A minibinder for an Anaerolineae flavin reductase like domain-containing protein

Target sequence: MDLKPIGFSKLVINPQDLIDRQALVLTSGDFASHAFNAMTISWGLIGVLWNKPCMLVAVRPTRYTYTFMEASEDFTVCAFPAAYDRDVAYLGSHSGRYEDKIAQTQLTPIASAQAHAPCFAEAELVLECRKIYWSDLDPTHFLDAGIEANYPRKDYHRLYLGEIVALRAAERFIQKK

Starting binder, 65 residues: GLTMSKEEIARYMRLAFQPGEVPTHLPDNDDPEIAERLAAILAKPEEEWTDEDFEFLESVINMMR

The site on the target is mostly loops, including S42 and W43, the stretch around R60 and R63, the run from H94 to Y98, and R153. Helices contribute Y64, D85, R86, S93 and N150, among others. The binder meets it with its first helix, the long loop that follows, and the end of its third helix.

All structures and effects on binding here come from prediction, and none is measured. Each mutant is compared with the parent sequence, meaning the best design so far.

Under L15I and D28Q, predicted affinity for the target goes down. In the first helix, I15 keeps the leucine's contacts with target D85 and R86 and adds A89. In the loop, neutral Q28 still rests against target T62 and R63, but lacks the aspartate's salt bridges to R63 and R97 and its hydrogen bonds to S95 and the Y64 backbone. Either mutation could be responsible, and neither is kept.

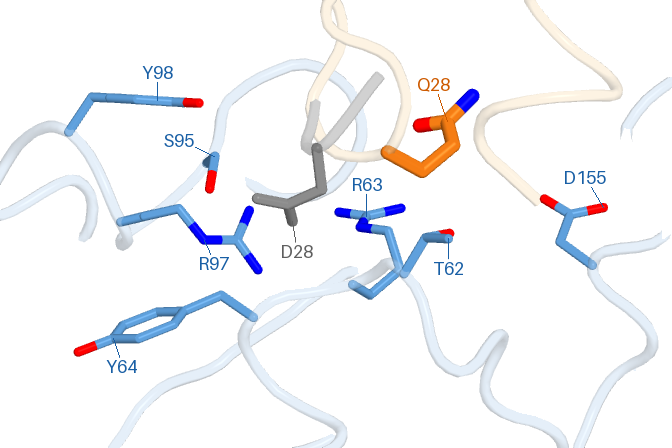
D28Q beside target T62, R63, Y64, S95 and R97, with the old side chain gray, the new one orange and target residues blue. Each close-up shows one of several predicted models, with close polar atoms joined by dashes; the text follows the consensus of the predictions, so the two can differ.

If A16L, F17Y and M64K are made, the binder is predicted to bind far worse. In the parent, A16 hydrogen bonds through its backbone to target S93, F17 lies against H94, and M64 touches S93 and makes a backbone hydrogen bond to R63. The mutant cannot be placed reliably on the target, so there are no new contacts to explain the drop. It is discarded.

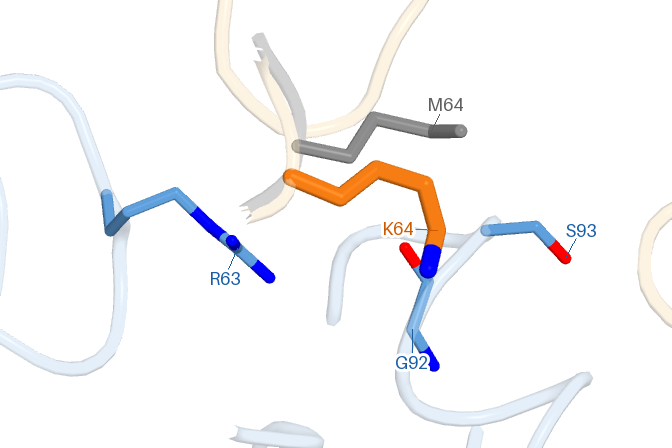
M64K with target R63, G92 and S93.

Under R11K, the modelled interaction is essentially unaffected. R11, in the first helix, forms a salt bridge with target D85, whereas the shorter lysine finds no steady partner. The bridge apparently contributes little. The parent stays.

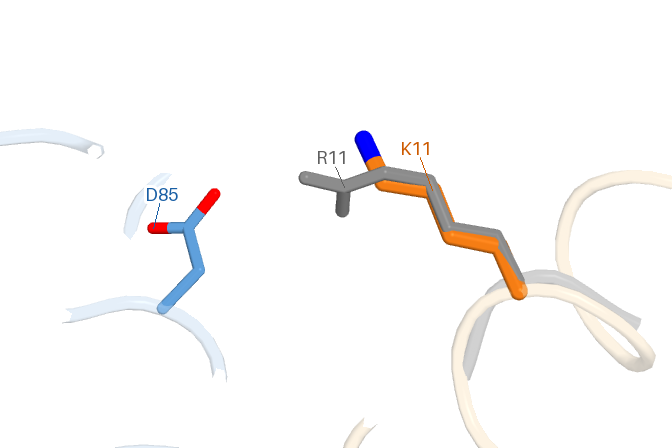
R11K with target D85.

My guess from the prediction is that R14Q leaves binding about unchanged. Both residues make a backbone hydrogen bond from the first helix to target R86, which plausibly makes the side chain unimportant. R14 is retained.

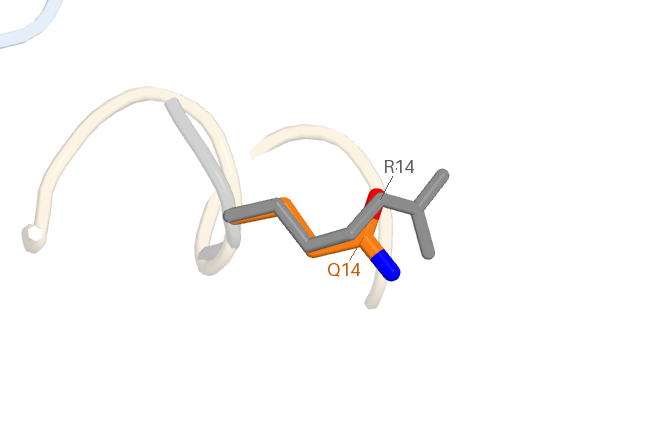
R14Q, with no target residue near enough to be drawn.

Predicted affinity after T3F, R11N and H25D: about the same. Position 3 has no steady target contact either way. N11 gives up the bridge to target D85, and D25 loses the histidine's contact with target Y98. Both contacts look dispensable, though effects could cancel. Nothing is carried forward.

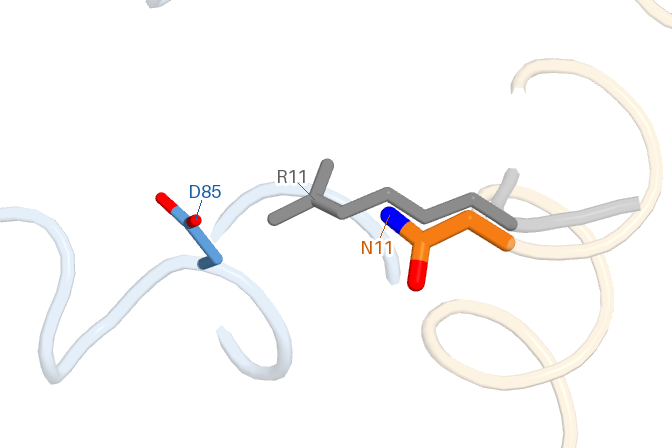
R11N with target D85.

With D28H in place, the target is predicted to be engaged about as well as by the parent sequence. H28 only leans on target R63, without the aspartate's salt bridges and hydrogen bonds. Binder D30 gains a hydrogen bond to target Y98, which may compensate. Losing the charge at 28 is therefore not enough to explain the L15I and D28Q result. D28 stays.

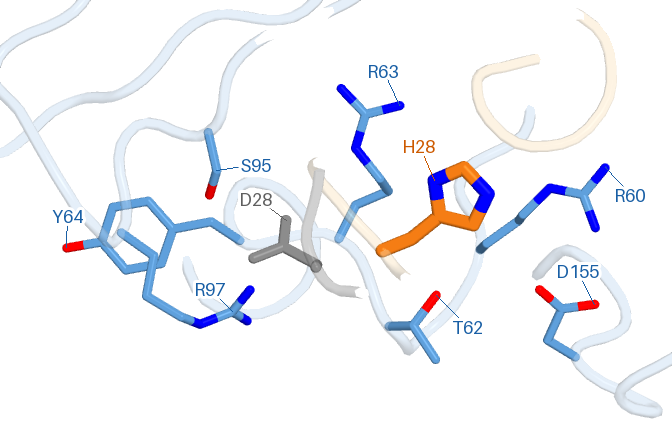
D28H among target T62, R63, Y64, S95 and R97.

Under F17Y, predicted affinity goes up. Just past the first helix, tyrosine lies against target H94 as phenylalanine did. Its hydroxyl may suit this polar surface, but no new contact accounts for the gain. The result points to A16L or M64K as the trouble in the earlier mutant containing F17Y. This becomes the parent sequence.

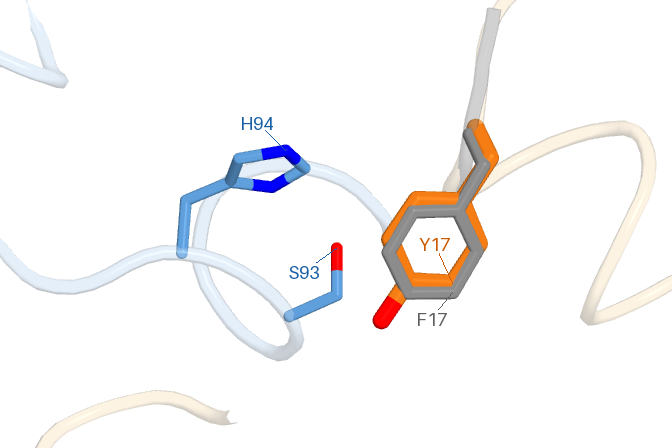
F17Y with target S93 and H94.

If L15R is made, the binder is expected to bind worse. L15 fits against target D85 and R86, with a backbone hydrogen bond to R86. R15 forms a salt bridge with D85 but loses R86, while binder R11 loses its own bridge and Y17 gains contact with target S93. One bridge merely replaces another, and a positive charge beside R86 is probably a poor substitute for leucine's nonpolar fit. L15 remains.

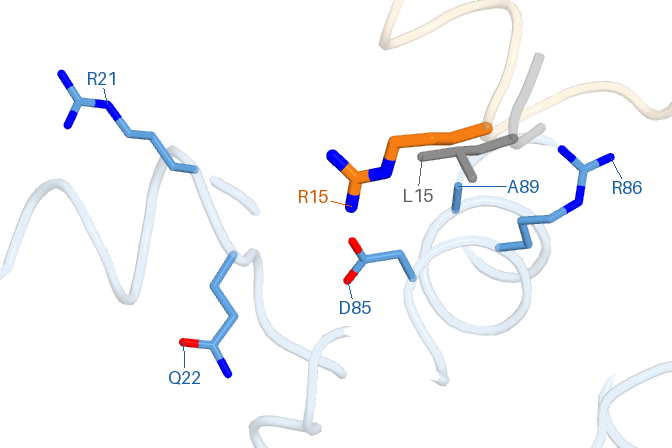
L15R with target R21, Q22, D85, R86 and A89.

Under the R14Y, N29E and N62W variant, interaction is predicted to be strongly disfavoured. Y14 keeps the backbone bond to target R86, and E29 turns a simple contact with target R153 into a salt bridge. At the end of the third helix, W62 loses the backbone bond to target R60 and only grazes W43, R60 and N150. Binder D28 also loses target Y64 and ends up near the like charge of D155. Tryptophan may be too bulky here, but its effect is not isolated. The mutant is dropped.

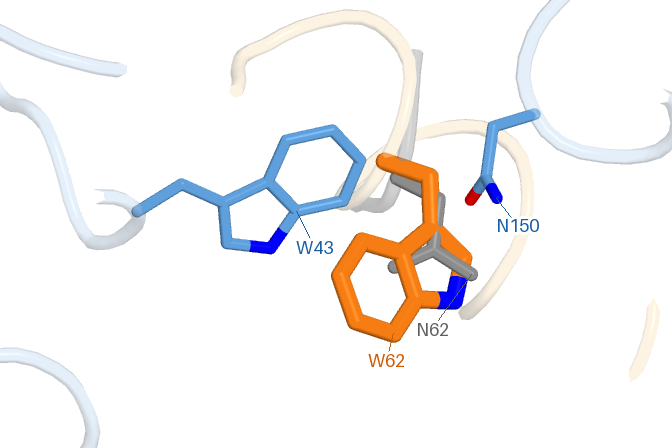
N62W with target W43 and N150.

I expect from the prediction that P27A with N29R strengthens binding. Proline touched target R63, S93, H94 and S95, while alanine touches only R63. R29 sits near target R153, a like charge. Binder Y17 gains target S93, and D28 trades contact with target T62 for S95. These contacts do not readily explain an improvement, though removing proline may let the loop settle differently. Both mutations enter the parent sequence.

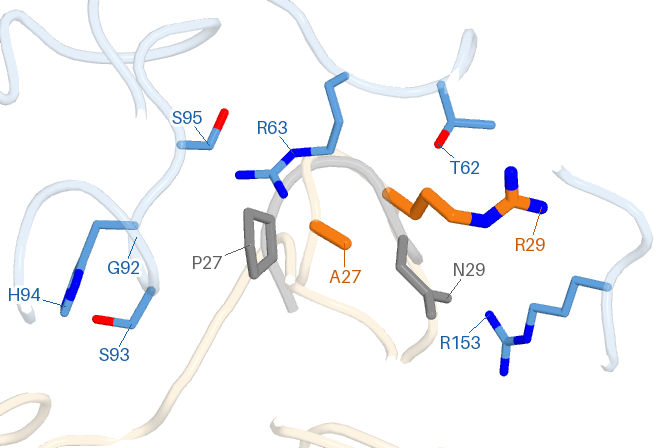
P27A and N29R with target T62, R63, S93, H94, S95 and R153.

Predicted affinity after E36A, F54Y and N62L: improved. Positions 36 and 54, in the second and third helices, make no steady target contact before or after. L62 keeps the backbone bond to target R60 and exchanges asparagine's hydrogen bond to N150 for close contact with W43 and N150. Binder D28 gains a backbone bond to target R97. Leucine against a tryptophan ring is an appealing explanation, but the other mutations may contribute. All three are carried forward.

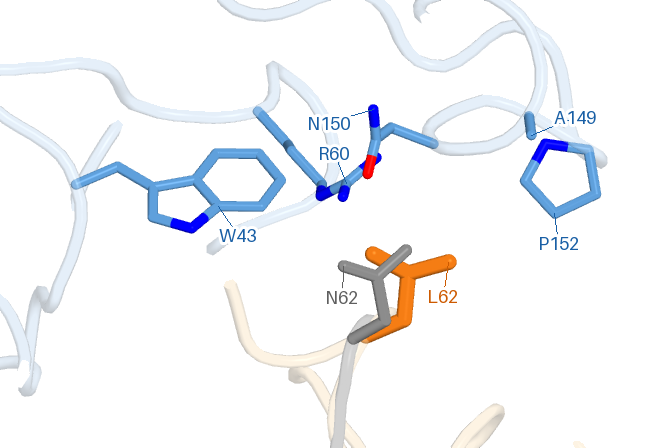
N62L with target W43, R60, A149, N150 and P152.

With H25S, A27D and L62T in place, the modelled binder engages the target worse than the parent sequence does. S25 leaves target Y98 and just brushes S95. D27 swaps target R63 for a hydrogen bond to target T62 and a salt bridge with R153. Binder L26 gains target S93 and H94, but D28 loses R63 and its bond to the Y64 backbone. The smaller threonine at binder position 62 keeps target R60 and N150 but loses W43. Either the rearranged loop or that lost contact could be costly. The parent is unchanged.

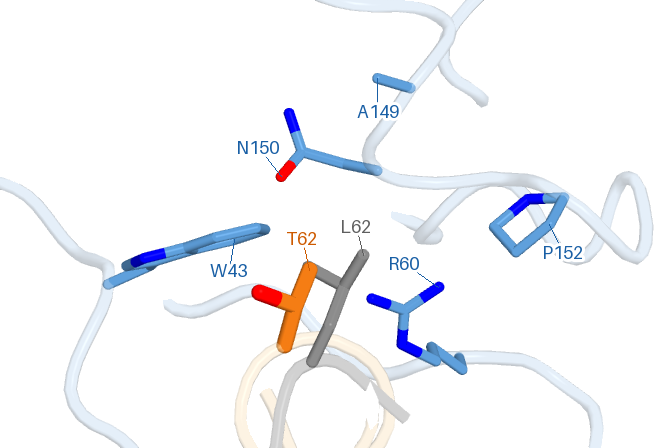
L62T with target W43, R60, A149, N150 and P152.

Under A27E, predicted affinity goes down sharply. Glutamate keeps target R63 and adds S93, H94, a backbone bond to R97 and a salt bridge with K101. Its neighbour, binder D28, gains a hydrogen bond to target T62 but loses Y64 and the hydrogen bond to S95, and approaches negatively charged D155. The acid at 27 seems to pull the loop into a poorer position despite its own added contacts. A27 stays.

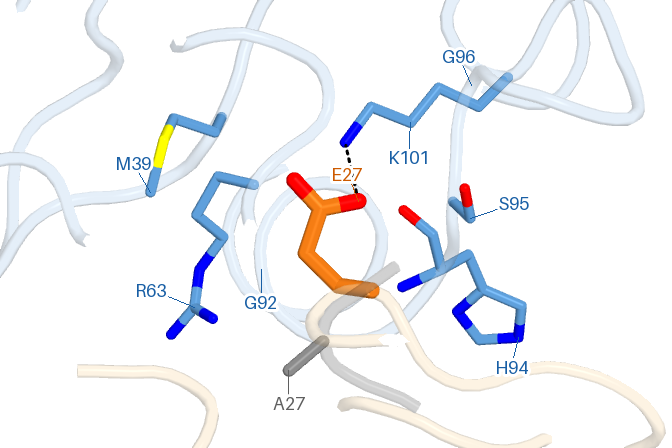
A27E with target R63, H94, S95, G96 and K101.

If R29E and L62Q are made, the binder is predicted to bind much worse. Position 29 moves from target T62 to a salt bridge with R153. Q62 retains the backbone bond to target R60 but loses W43 and N150. The loop's contacts shift too, with binder A27 leaving target R63 and D28 exchanging its backbone bond to target R97 for a salt bridge. Again, new charge pairs do not guarantee a gain, although blame cannot be divided between the mutations. Neither is kept.

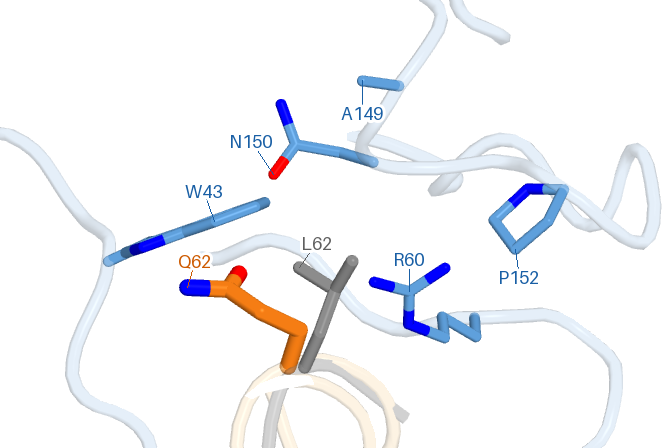
L62Q with target W43, R60, A149, N150 and P152.

Under the R11I, L15S and M64F variant, the computed interaction is heavily disfavoured. I11 loses target D85, a loss tolerated earlier. S15 only skims target R86 and A89. F64 keeps the backbone bond to target R63 and extends methionine's contact with S93 to G92 and H94. New hydrogen bonds appear elsewhere, but binder R14, Y17 and A27 lose target R86, S93 and R63, respectively. A shrunken side chain at 15 or a rigid ring at 64 may unseat the binder. The parent stands.

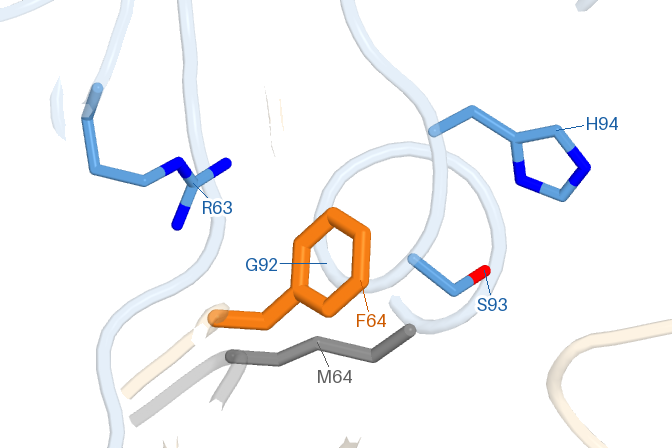
M64F with target R63, G92, S93 and H94.

My reading of the prediction is that Y17Q, E21H and M64P greatly weaken binding. They remove the ring against target S93 and H94, the glutamate hydrogen bonded to H94, and the methionine against S93. Proline could also distort the end of the third helix. No trustworthy complex emerges, so the cause remains open and the mutant is set aside.

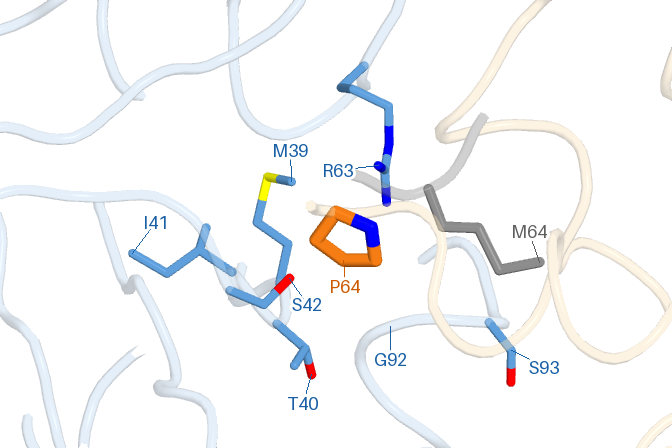
M64P with target M39, T40, S42, R63, G92 and S93.

The best design overall carries F17Y, P27A, N29R, E36A, F54Y and N62L. It is predicted to bind far better than the start, with a confidently modelled interface.

Final sequence: GLTMSKEEIARYMRLAYQPGEVPTHLADRDDPEIAARLAAILAKPEEEWTDEDYEFLESVILMMR

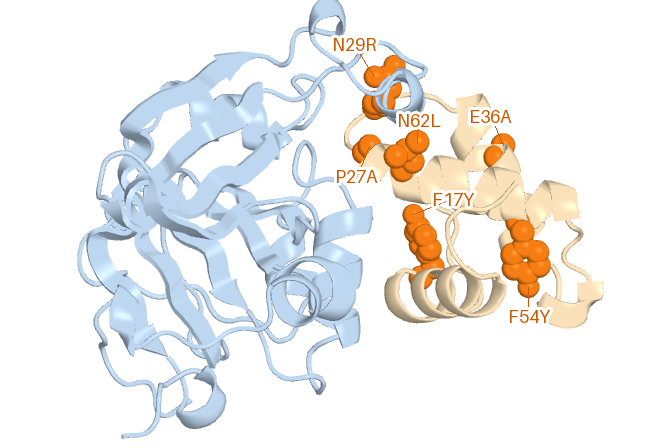
The final complex, with the target pale blue, the binder pale orange and side chains that differ from the start as orange spheres.

For this target, the predictions favor tyrosine at binder position 17, against target S93 and H94, and medium-sized nonpolar side chains nearby: leucine at 15 against D85 and R86, leucine at 62 against W43 and N150, and methionine at 64 against S93. The evidence for 62 and 64 comes only from combined mutations. In the loop, they favor a small residue at 27 together with arginine at 29. D28 bonds to target R63, Y64, S95 and R97, although histidine is tolerated there. Binder E21, D31 and R65 add polar contacts with target H94, R153 and S42, respectively, but are not tested individually. Positions 11 and 14 appear forgiving.

The predictions argue most directly against arginine at 15 and glutamate at 27. Aspartate at 27, glutamate at 29, tryptophan, threonine or glutamine at 62, and every replacement tried for M64 also appear only in mutants predicted to bind worse. Although the site is rich in arginine, the predictions favor a well-seated loop and snug side chains over added salt bridges.